The target is UPF0102 protein CH330_03740 from Bacteria division WOR-3.

Target sequence: MNRKAVGQKGEQLACDFLKEKGYRILDRNHRSRLGEIDIVCNDSGAIVFVEVKTRTSNRFGLPAESVGPQKQKRLRRLAQEYLITHQLEQCDVRFDVLSIMLSSEPPAIEHIYGAF

Starting antibody Fv, numbered sequentially along each chain: VH: QVQLKESGPGLVAPSQSLSITCTVSGFSLTNSFVSWIRQPPGKGLEWLGVILNPRHKAYNSAFLSRLSISKDNSKSQVFLKMNSLQTDDTAIYYCVRSYIVFSDVWGAGTTVTVSS VL: DVLMTQTPLSLPVSLGDQASISCRSSQSLLYSDDIYLLEWYLQKPGQSPQLLIYKASDRFSGVPDRFSGSGSGTDFTLKINRVEAEDLGLYYCFQNLSDPETFGGGTKLEIK

The two are predicted to dock like this:
């Protein structure tokens, strides 16, 4: 499975997982000149920006929660742009990470609520 | 119209604490970044830190041990607290709104003089 | 920290002259593609700074087109095509790519 197909499968599993938790998907693969947001969803009125990390093997044991300060700053800027563009400035905001291991049966999903 | 207004103590003795309030109007504070910047007399501008919410703050490392930024969305106020003031903390203190990738609106500033 | 070096420190001009101010950063300000997170401010006497240019070359709303920004990587320039009296004051470059966000030392644009 090539890297593009791995990413697409991981994002679909992430969307299905979030829907099962009662989240409403607002956007997928949102793109602007400032970067990309994997998933935007609504959780009981809060706008949630979700970073999806997909693995096909656990060979190096990479922790799912590692979003460095630079990436956090980029995601905060993207989130602000999204809120303004969609007239959502009054909503509560949260940043989540979903880590997905495709080599597991069933695929292992870790949801890090309010990761940053 | 977007406005920010700083209110501070004016004169402070060395070793005491500084508290400045930034009151905002014309925009929602809930999802807005607000920065604190100061300008010592006859000198340049110095970034102190930024707040989005209690989980999303950053401070200039030179001030990390004695600087605290907080906010109250219901009052439309952002707060700066700085401990252990010295005479070289004399400056004009500004609060500034960040809008996506630029800082578009500055307060008029409040002068703080640290003197025995 | 990203060091921001402005030159010159003082720039005496006659009204109507072209003025040019340089800013160099200690590391690249590239955000993505051709977006550089470099801003220019003017601080007039007794006032707070006002934004002129963001993303190295984009004029902020209401800024006259005699102001232009250029540059890439670590080298950036602010140009004023024909200096007017209202343009006099302190100019600062500023980066907001990395924390702490940092300013240049300033350039005083003044009458010769």
């Amino acid at each position: 499975m090539n890297r593009k197909a791995v990413g697409q499968k991981g994002e679909q599993l992430a969307c299905d997982f979030l829907k099962e938790k009662g989240y409403r998907i607002l956007d997928r693969n949102h793109r602007s000149r400032l970067g990309e947001i994997d998933i935007v969803c609504n959780d009981s009125g809060a706008i949630v920006f979700v970073e999806v990390k997909t693995r096909t093997s656990n060979r190096f044991g990479l922790p799912a929660e590692s979003v460095g300060p630079q990436k956090q700053k980029r995601l905060r800027r993207l989130a602000q742009e999204y809120l303004i563009t969609h007239q959502l400035e009054q909503c509560d905001v949260r940043f989540d990470v979903l880590s997905i291991m495709l080599s597991s049966e069933p695929p292992a999903i870790e949801h890090i609520y309010g990761a940053f | 119209q977007v406005q920010l207004k700083e209110s501070g103590p004016g004169l402070v003795a060395p070793s005491q604490s500084l508290s400045i309030t930034c009151t905002v109007s014309g925009f929602s504070l809930t999802n807005s970044f607000v920065s604190w910047i100061r300008q010592p007399p006859g000198k340049g501008l110095e970034w102190l830190g930024v707040i989005l919410n209690p989980r999303h703050k950053a401070y200039n490392s030179a001030f990390l041990s004695r600087l605290s930024i907080s906010k109250d969305n219901s009052k439309s106020q952002v707060f700066l607290k700085m401990n252990s003031l010295q005479t070289d903390d004399t400056a004009i203190y500004y609060c500034v709104r960040s809008y996506i990738v630029f800082s578009d609106v500055w307060g008029a500033g409040t002068t703080v003089t640290v003197s025995s | 920290d990203v060091l921001m070096t402005q030159t010159p420190l003082s720039l005496p001009v006659s009204l109507g002259d072209q003025a040019s101010i340089s800013c160099r950063s200690s590391q690249s300000l590239l955000y993505s593609d051709d977006i550089y997170l470099l801003e220019w401010y003017l601080q007039k006497p007794g006032q707070s700074p006002q934004l002129l240019i963001y993303k190295a070359s984009d004029r902020f709303s209401g800024v006259p087109d005699r102001f232009s920004g250029s540059g890439s990587g670590t080298d950036f320039t602010l140009k004023i095509n024909r200096v007017e009296a209202e343009d006099l004051g302190l100019y600062y470059c500023f980066q907001n790519l990395s924390d702490p966000e940092t300013f240049g030392g300033g350039t005083k644009l003044e009458i010769k």

Every structure and binding effect described here is computed rather than measured.

Q: Heavy F33, in CDR-H1, rests against target R76. Is F33→I predicted to strengthen the antibody's hold?

A: Yes, predicted binding improves, and this becomes the baseline. I33 only grazes target Q80, while heavy L52 now meets R76. The smaller side chain may let its neighbor settle closer.

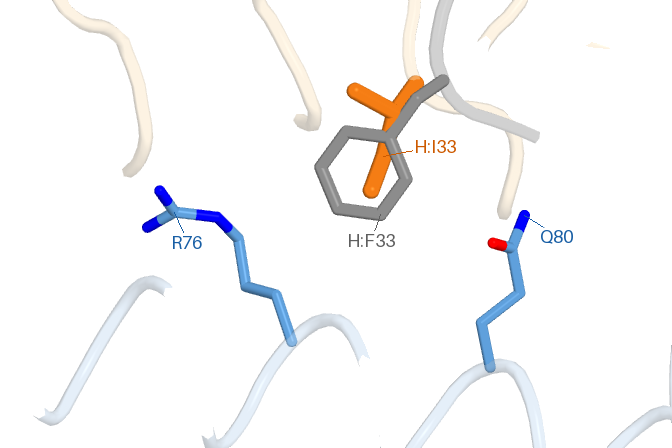
Heavy F33→I near target R76 and Q80, with the old side chain gray, the new one orange and target residues blue. These views use one predicted model apiece and draw its polar contacts as dashes; a bond that most other predictions lack is treated as absent in the text.

Q: Light Y31, in CDR-L1, packs against target L34 and R74 and hydrogen-bonds with both. Would light Y31→R be expected to damage the interface?

A: Yes, predicted binding suffers badly, and no reliable complex emerges. Losing the ring probably costs packing, and R74 may repel the added positive charge.

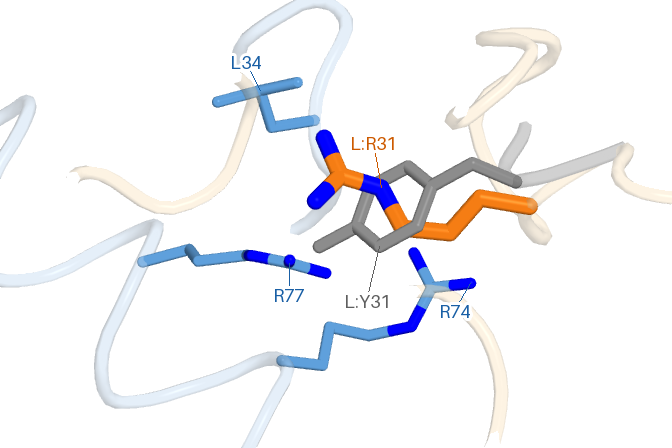
Light Y31→R overlaid on the earlier pose, with target L34, R74 and R77.

Q: Light E101, in CDR-L3, forms a salt bridge with target K73. Is E101→Y likely to gain or lose affinity?

A: It is predicted to lose a great deal, and its placement becomes uncertain. A bulky, neutral ring presumably cannot replace the charge pairing.

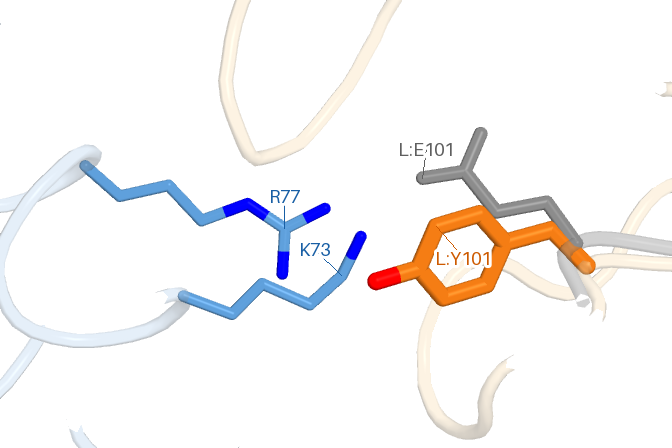
Light E101→Y overlaid on the earlier pose, with target K73 and R77.

Q: Heavy I100, in CDR-H3, lies against target Q80, E81 and I84, its backbone hydrogen-bonding to R77 and Q80. Does I100→W reduce predicted binding?

A: Yes, sharply. The model finds no convincing arrangement, perhaps because tryptophan is too large to fit against this helix.

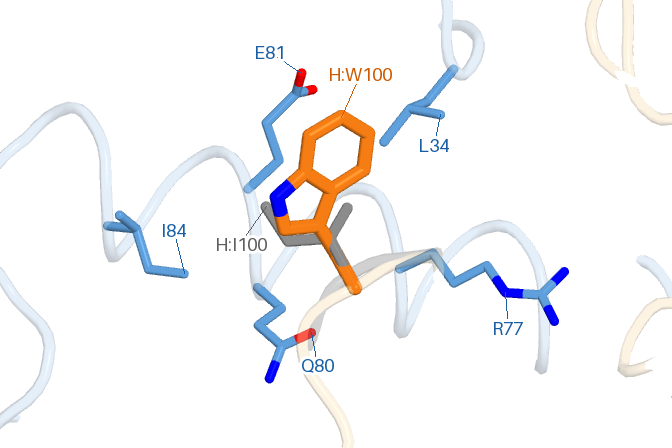
Heavy I100→W among target R77, Q80, E81 and I84.

Q: With those same isoleucine contacts at stake, does heavy I100→R show higher predicted affinity than the baseline?

A: No, it is greatly diminished. R100 keeps only the backbone bond to target Q80, and heavy H56 loses its bond to target F116. New contacts from heavy I33 and S98 do not compensate. Even with acidic E81 nearby, this site seems to prefer compact packing.

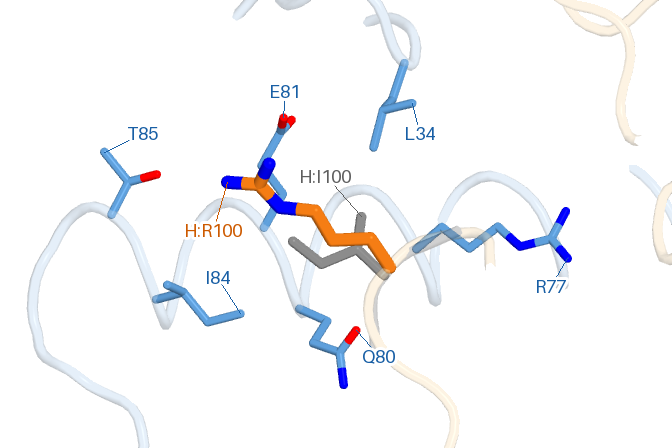
Heavy I100→R among target R77, Q80, E81 and I84.

Q: Heavy L52 and Y99 lie against target R76 and I84 respectively, while light D33 and S98 graze target R33 and Q70. Do heavy L52→K and Y99→R with light D33→K and S98→L strengthen modelled binding?

A: No, it gets far weaker, with no dependable pose. Adding positive charge against an arginine-rich surface is a plausible cause, but the trial singles out no mutation.

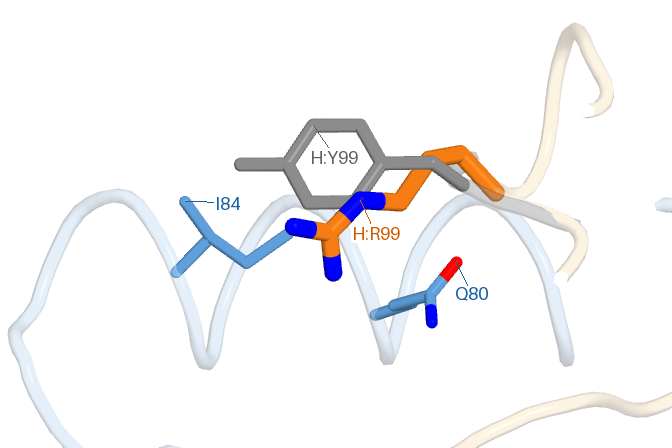
Heavy Y99→R overlaid on the earlier pose, with target Q80 and I84.

Q: Light S98, in CDR-L3, just brushes target Q70. Would light S98→Y harm the modelled interface?

A: No, binding likely holds, and the baseline stays. Y98 packs against Q70, and heavy H56 trades its bond to target F116 for one to R76. This position seems to have room for a ring without benefiting from it.

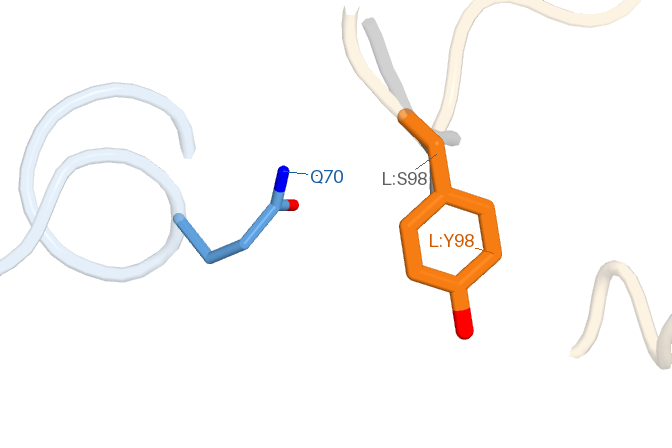
Light S98→Y beside target Q70.

Q: Light D34, in CDR-L1, makes a salt bridge with target R33. Should we expect D34→Q to gain or lose affinity?

A: Likely neither, so it is not kept. Q34 has no lasting target contact, suggesting that this bridge contributes little.

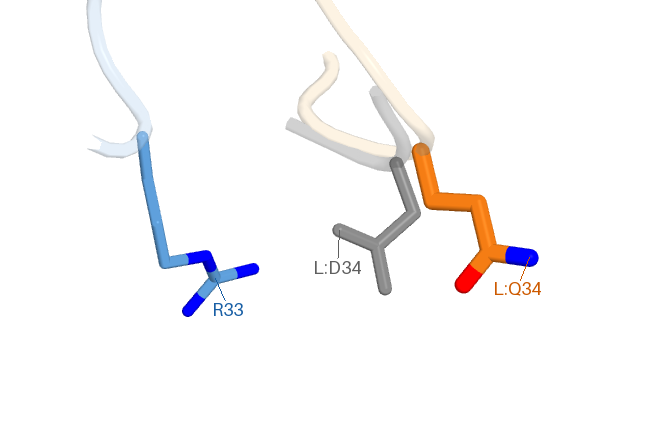
Light D34→Q near target R33.

Q: Heavy H56, in CDR-H2, touches target R76 and F116 and hydrogen-bonds to the F116 backbone. Does H56→N reduce computed binding?

A: No, it increases it greatly and becomes the baseline. N56 hydrogen-bonds to R76 and still touches F116, while heavy I33, L52 and R55 gain packing on target R76, F95 and G114 respectively. The smaller polar side chain probably lets the surrounding residues fit more snugly.

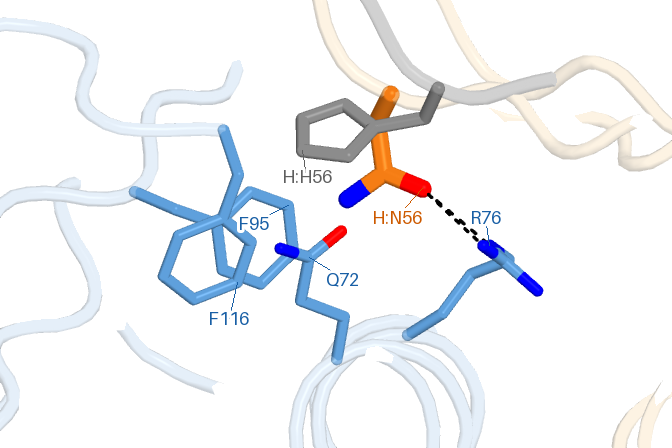
Heavy H56→N with target R76, F95 and F116.

Q: Light L37, in CDR-L1, makes only glancing contact with target R77. Does L37→Y enhance predicted affinity?

A: No, it falls steeply, and the binding geometry is uncertain. So faint a contact does not explain this, though a ring might crowd nearby loops.

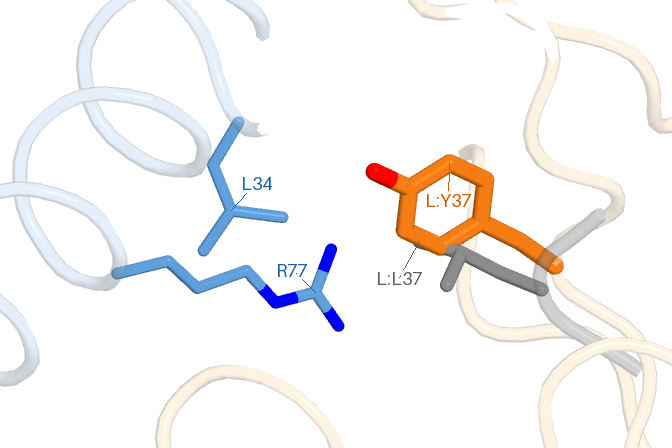
Light L37→Y overlaid on the earlier pose, with target L34 and R77.

Q: Light Y31 still packs and hydrogen-bonds with target L34 and R74. Is Y31→D predicted to tighten the antibody's grip?

A: No, predicted binding is much weaker, with no trustworthy pose. Since either charge fares badly here, the tyrosine's broad packing surface is probably what matters.

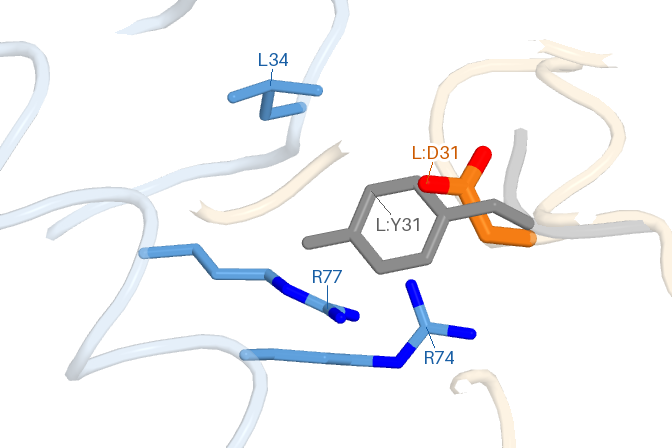
Light Y31→D overlaid on the earlier pose, with target L34, R74 and R77.

Q: Heavy I33 touches target R76 and Q80, heavy N56 bonds to R76, heavy I100 lies along Q80, E81 and I84, and light S98 skims Q70 and K73. Would heavy I33→M, N56→S and I100→V with light S98→N damage the predicted interface?

A: No, binding likely holds, and the baseline is unchanged. M33 keeps R76, S56 touches target F95 without bonding to R76, and N98 stays peripheral. V100 loses I84 but preserves its backbone bonds. These modest swaps seem tolerated together, though gains could mask losses.

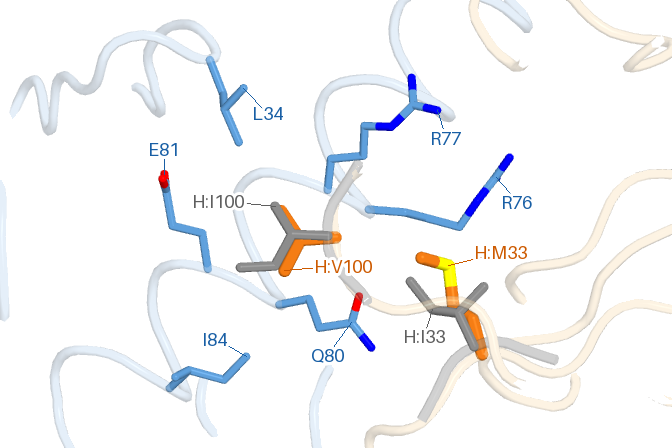
Heavy I100→V and I33→M with target R76, R77, Q80, E81 and I84.

Q: Heavy N31, in CDR-H1, bonds to target Q80, E89 and C91 and packs against L83 and V93. Heavy Y99 and I100 lie on the helix carrying I84, and light S32 bonds to the target R33 backbone. Are heavy N31→V, Y99→W and I100→E with light S32→M likely to gain or lose affinity?

A: They are predicted to lose affinity. V31 drops the bonds to E89 and C91, M32 exchanges its bond for contact with target G35, and W99 keeps I84. E100 brings negative charge close to target E81. Repulsion and lost hydrogen bonds could both contribute.

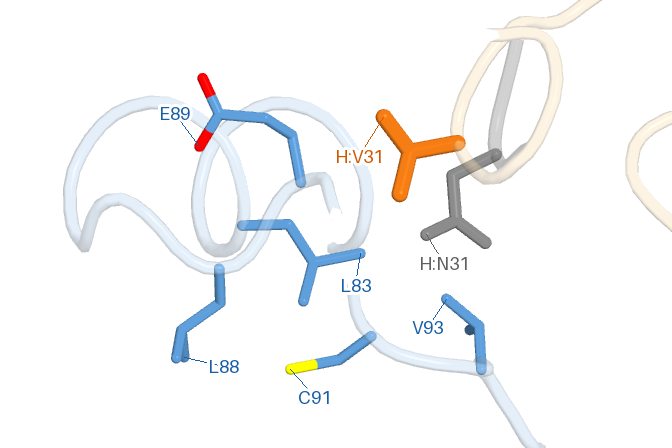
Heavy N31→V with target L83, E89, C91 and V93.

Q: Heavy N31 has those same contacts, heavy S32 grazes target Q80, heavy V101 touches target L34, and light D33 brushes target R33. Do heavy N31→S, S32→G and V101→T with light D33→E reduce predicted binding?

A: No, they increase it, and all four enter the baseline. S31 packs against target E89 and bonds to its backbone, as heavy S28 now does too, while heavy T30 reaches target D92. T101 keeps L34, and G32 and E33 have no steady contacts. Smaller residues may let CDR-H1 reseat, but the credit belongs to the set.

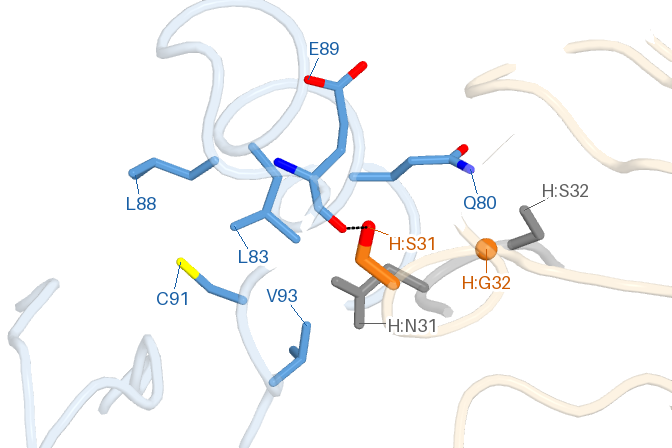
Heavy N31→S and S32→G with target Q80, L83, E89 and C91.

Q: Heavy R55 bonds to the target G114 backbone, and heavy N56 bonds to R76 while touching F95 and F116. Light N96 bonds to target R77, and light S98 skims Q70 and K73. Do heavy R55→K and N56→T with light N96→F and S98→P improve on the baseline's predicted affinity?

A: No, it is far lower, and the complex cannot be placed reliably. Phenylalanine cannot make asparagine's side-chain hydrogen bonds, and proline may distort CDR-L3, but the cause is unresolved.

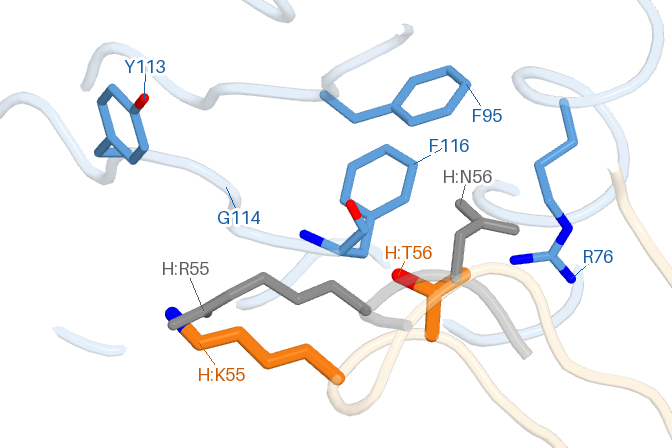
Heavy N56→T and R55→K with target R76, F95, G114 and F116.

Q: Heavy N53 bonds to the target V93 backbone, and heavy I100 touches E81 and I84. Light Y31 holds target L34 and R74, and light S98 remains near Q70 and K73. Do heavy N53→S and I100→L with light Y31→D and S98→A strengthen predicted binding?

A: No, it weakens severely, leaving no credible pose. Y31→D did the same alone and could account for this, so little can be said of the others.

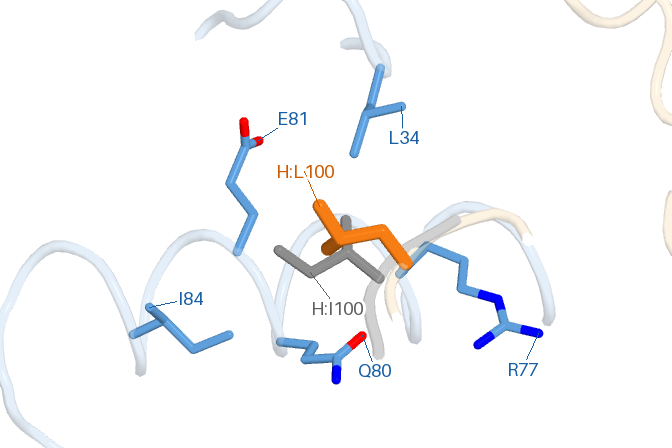
Heavy I100→L among target R77, Q80, E81 and I84.

The best design carries heavy N31→S, S32→G, F33→I, H56→N and V101→T, plus light D33→E. It has a confidently modelled interface and is predicted to bind far better than the start.

Final sequence: VH: QVQLKESGPGLVAPSQSLSITCTVSGFSLTSGIVSWIRQPPGKGLEWLGVILNPRNKAYNSAFLSRLSISKDNSKSQVFLKMNSLQTDDTAIYYCVRSYITFSDVWGAGTTVTVSS VL: DVLMTQTPLSLPVSLGDQASISCRSSQSLLYSEDIYLLEWYLQKPGQSPQLLIYKASDRFSGVPDRFSGSGSGTDFTLKINRVEAEDLGLYYCFQNLSDPETFGGGTKLEIK

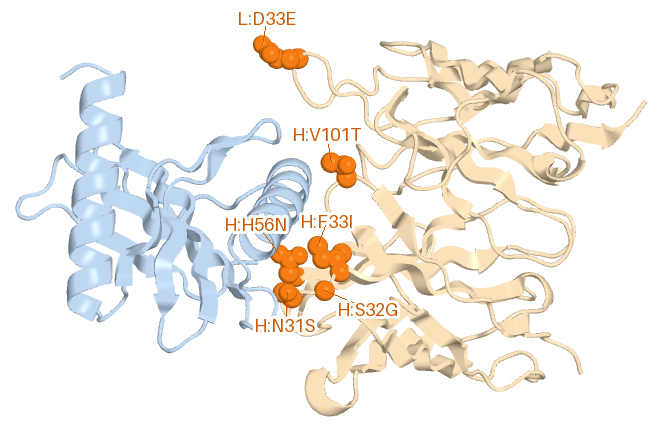
The final complex, with the target pale blue, the antibody pale orange and mutated side chains as orange spheres.

For this target, the predictions favor a compact, branched hydrophobic residue at heavy 100, against the helix bearing target R77, Q80, E81 and I84. They favor tyrosine at light 31 across target L34 and R74, and glutamate at light 101 opposite target K73. Around target R76, F95 and F116, they prefer isoleucine to phenylalanine at heavy 33 and asparagine to histidine at heavy 56. Small residues at heavy 31 and 32 may suit the target's E89 loop, though that evidence comes from a combined change.

Light 34 can spare its charge, and light 98 tolerates a ring. The predictions argue against replacing light Y31 with a charged residue, placing tyrosine at light 37 or 101, and putting tryptophan or arginine at heavy 100. More tentatively, they disfavor an acid beside target E81 and extra positive charge facing the target's arginines.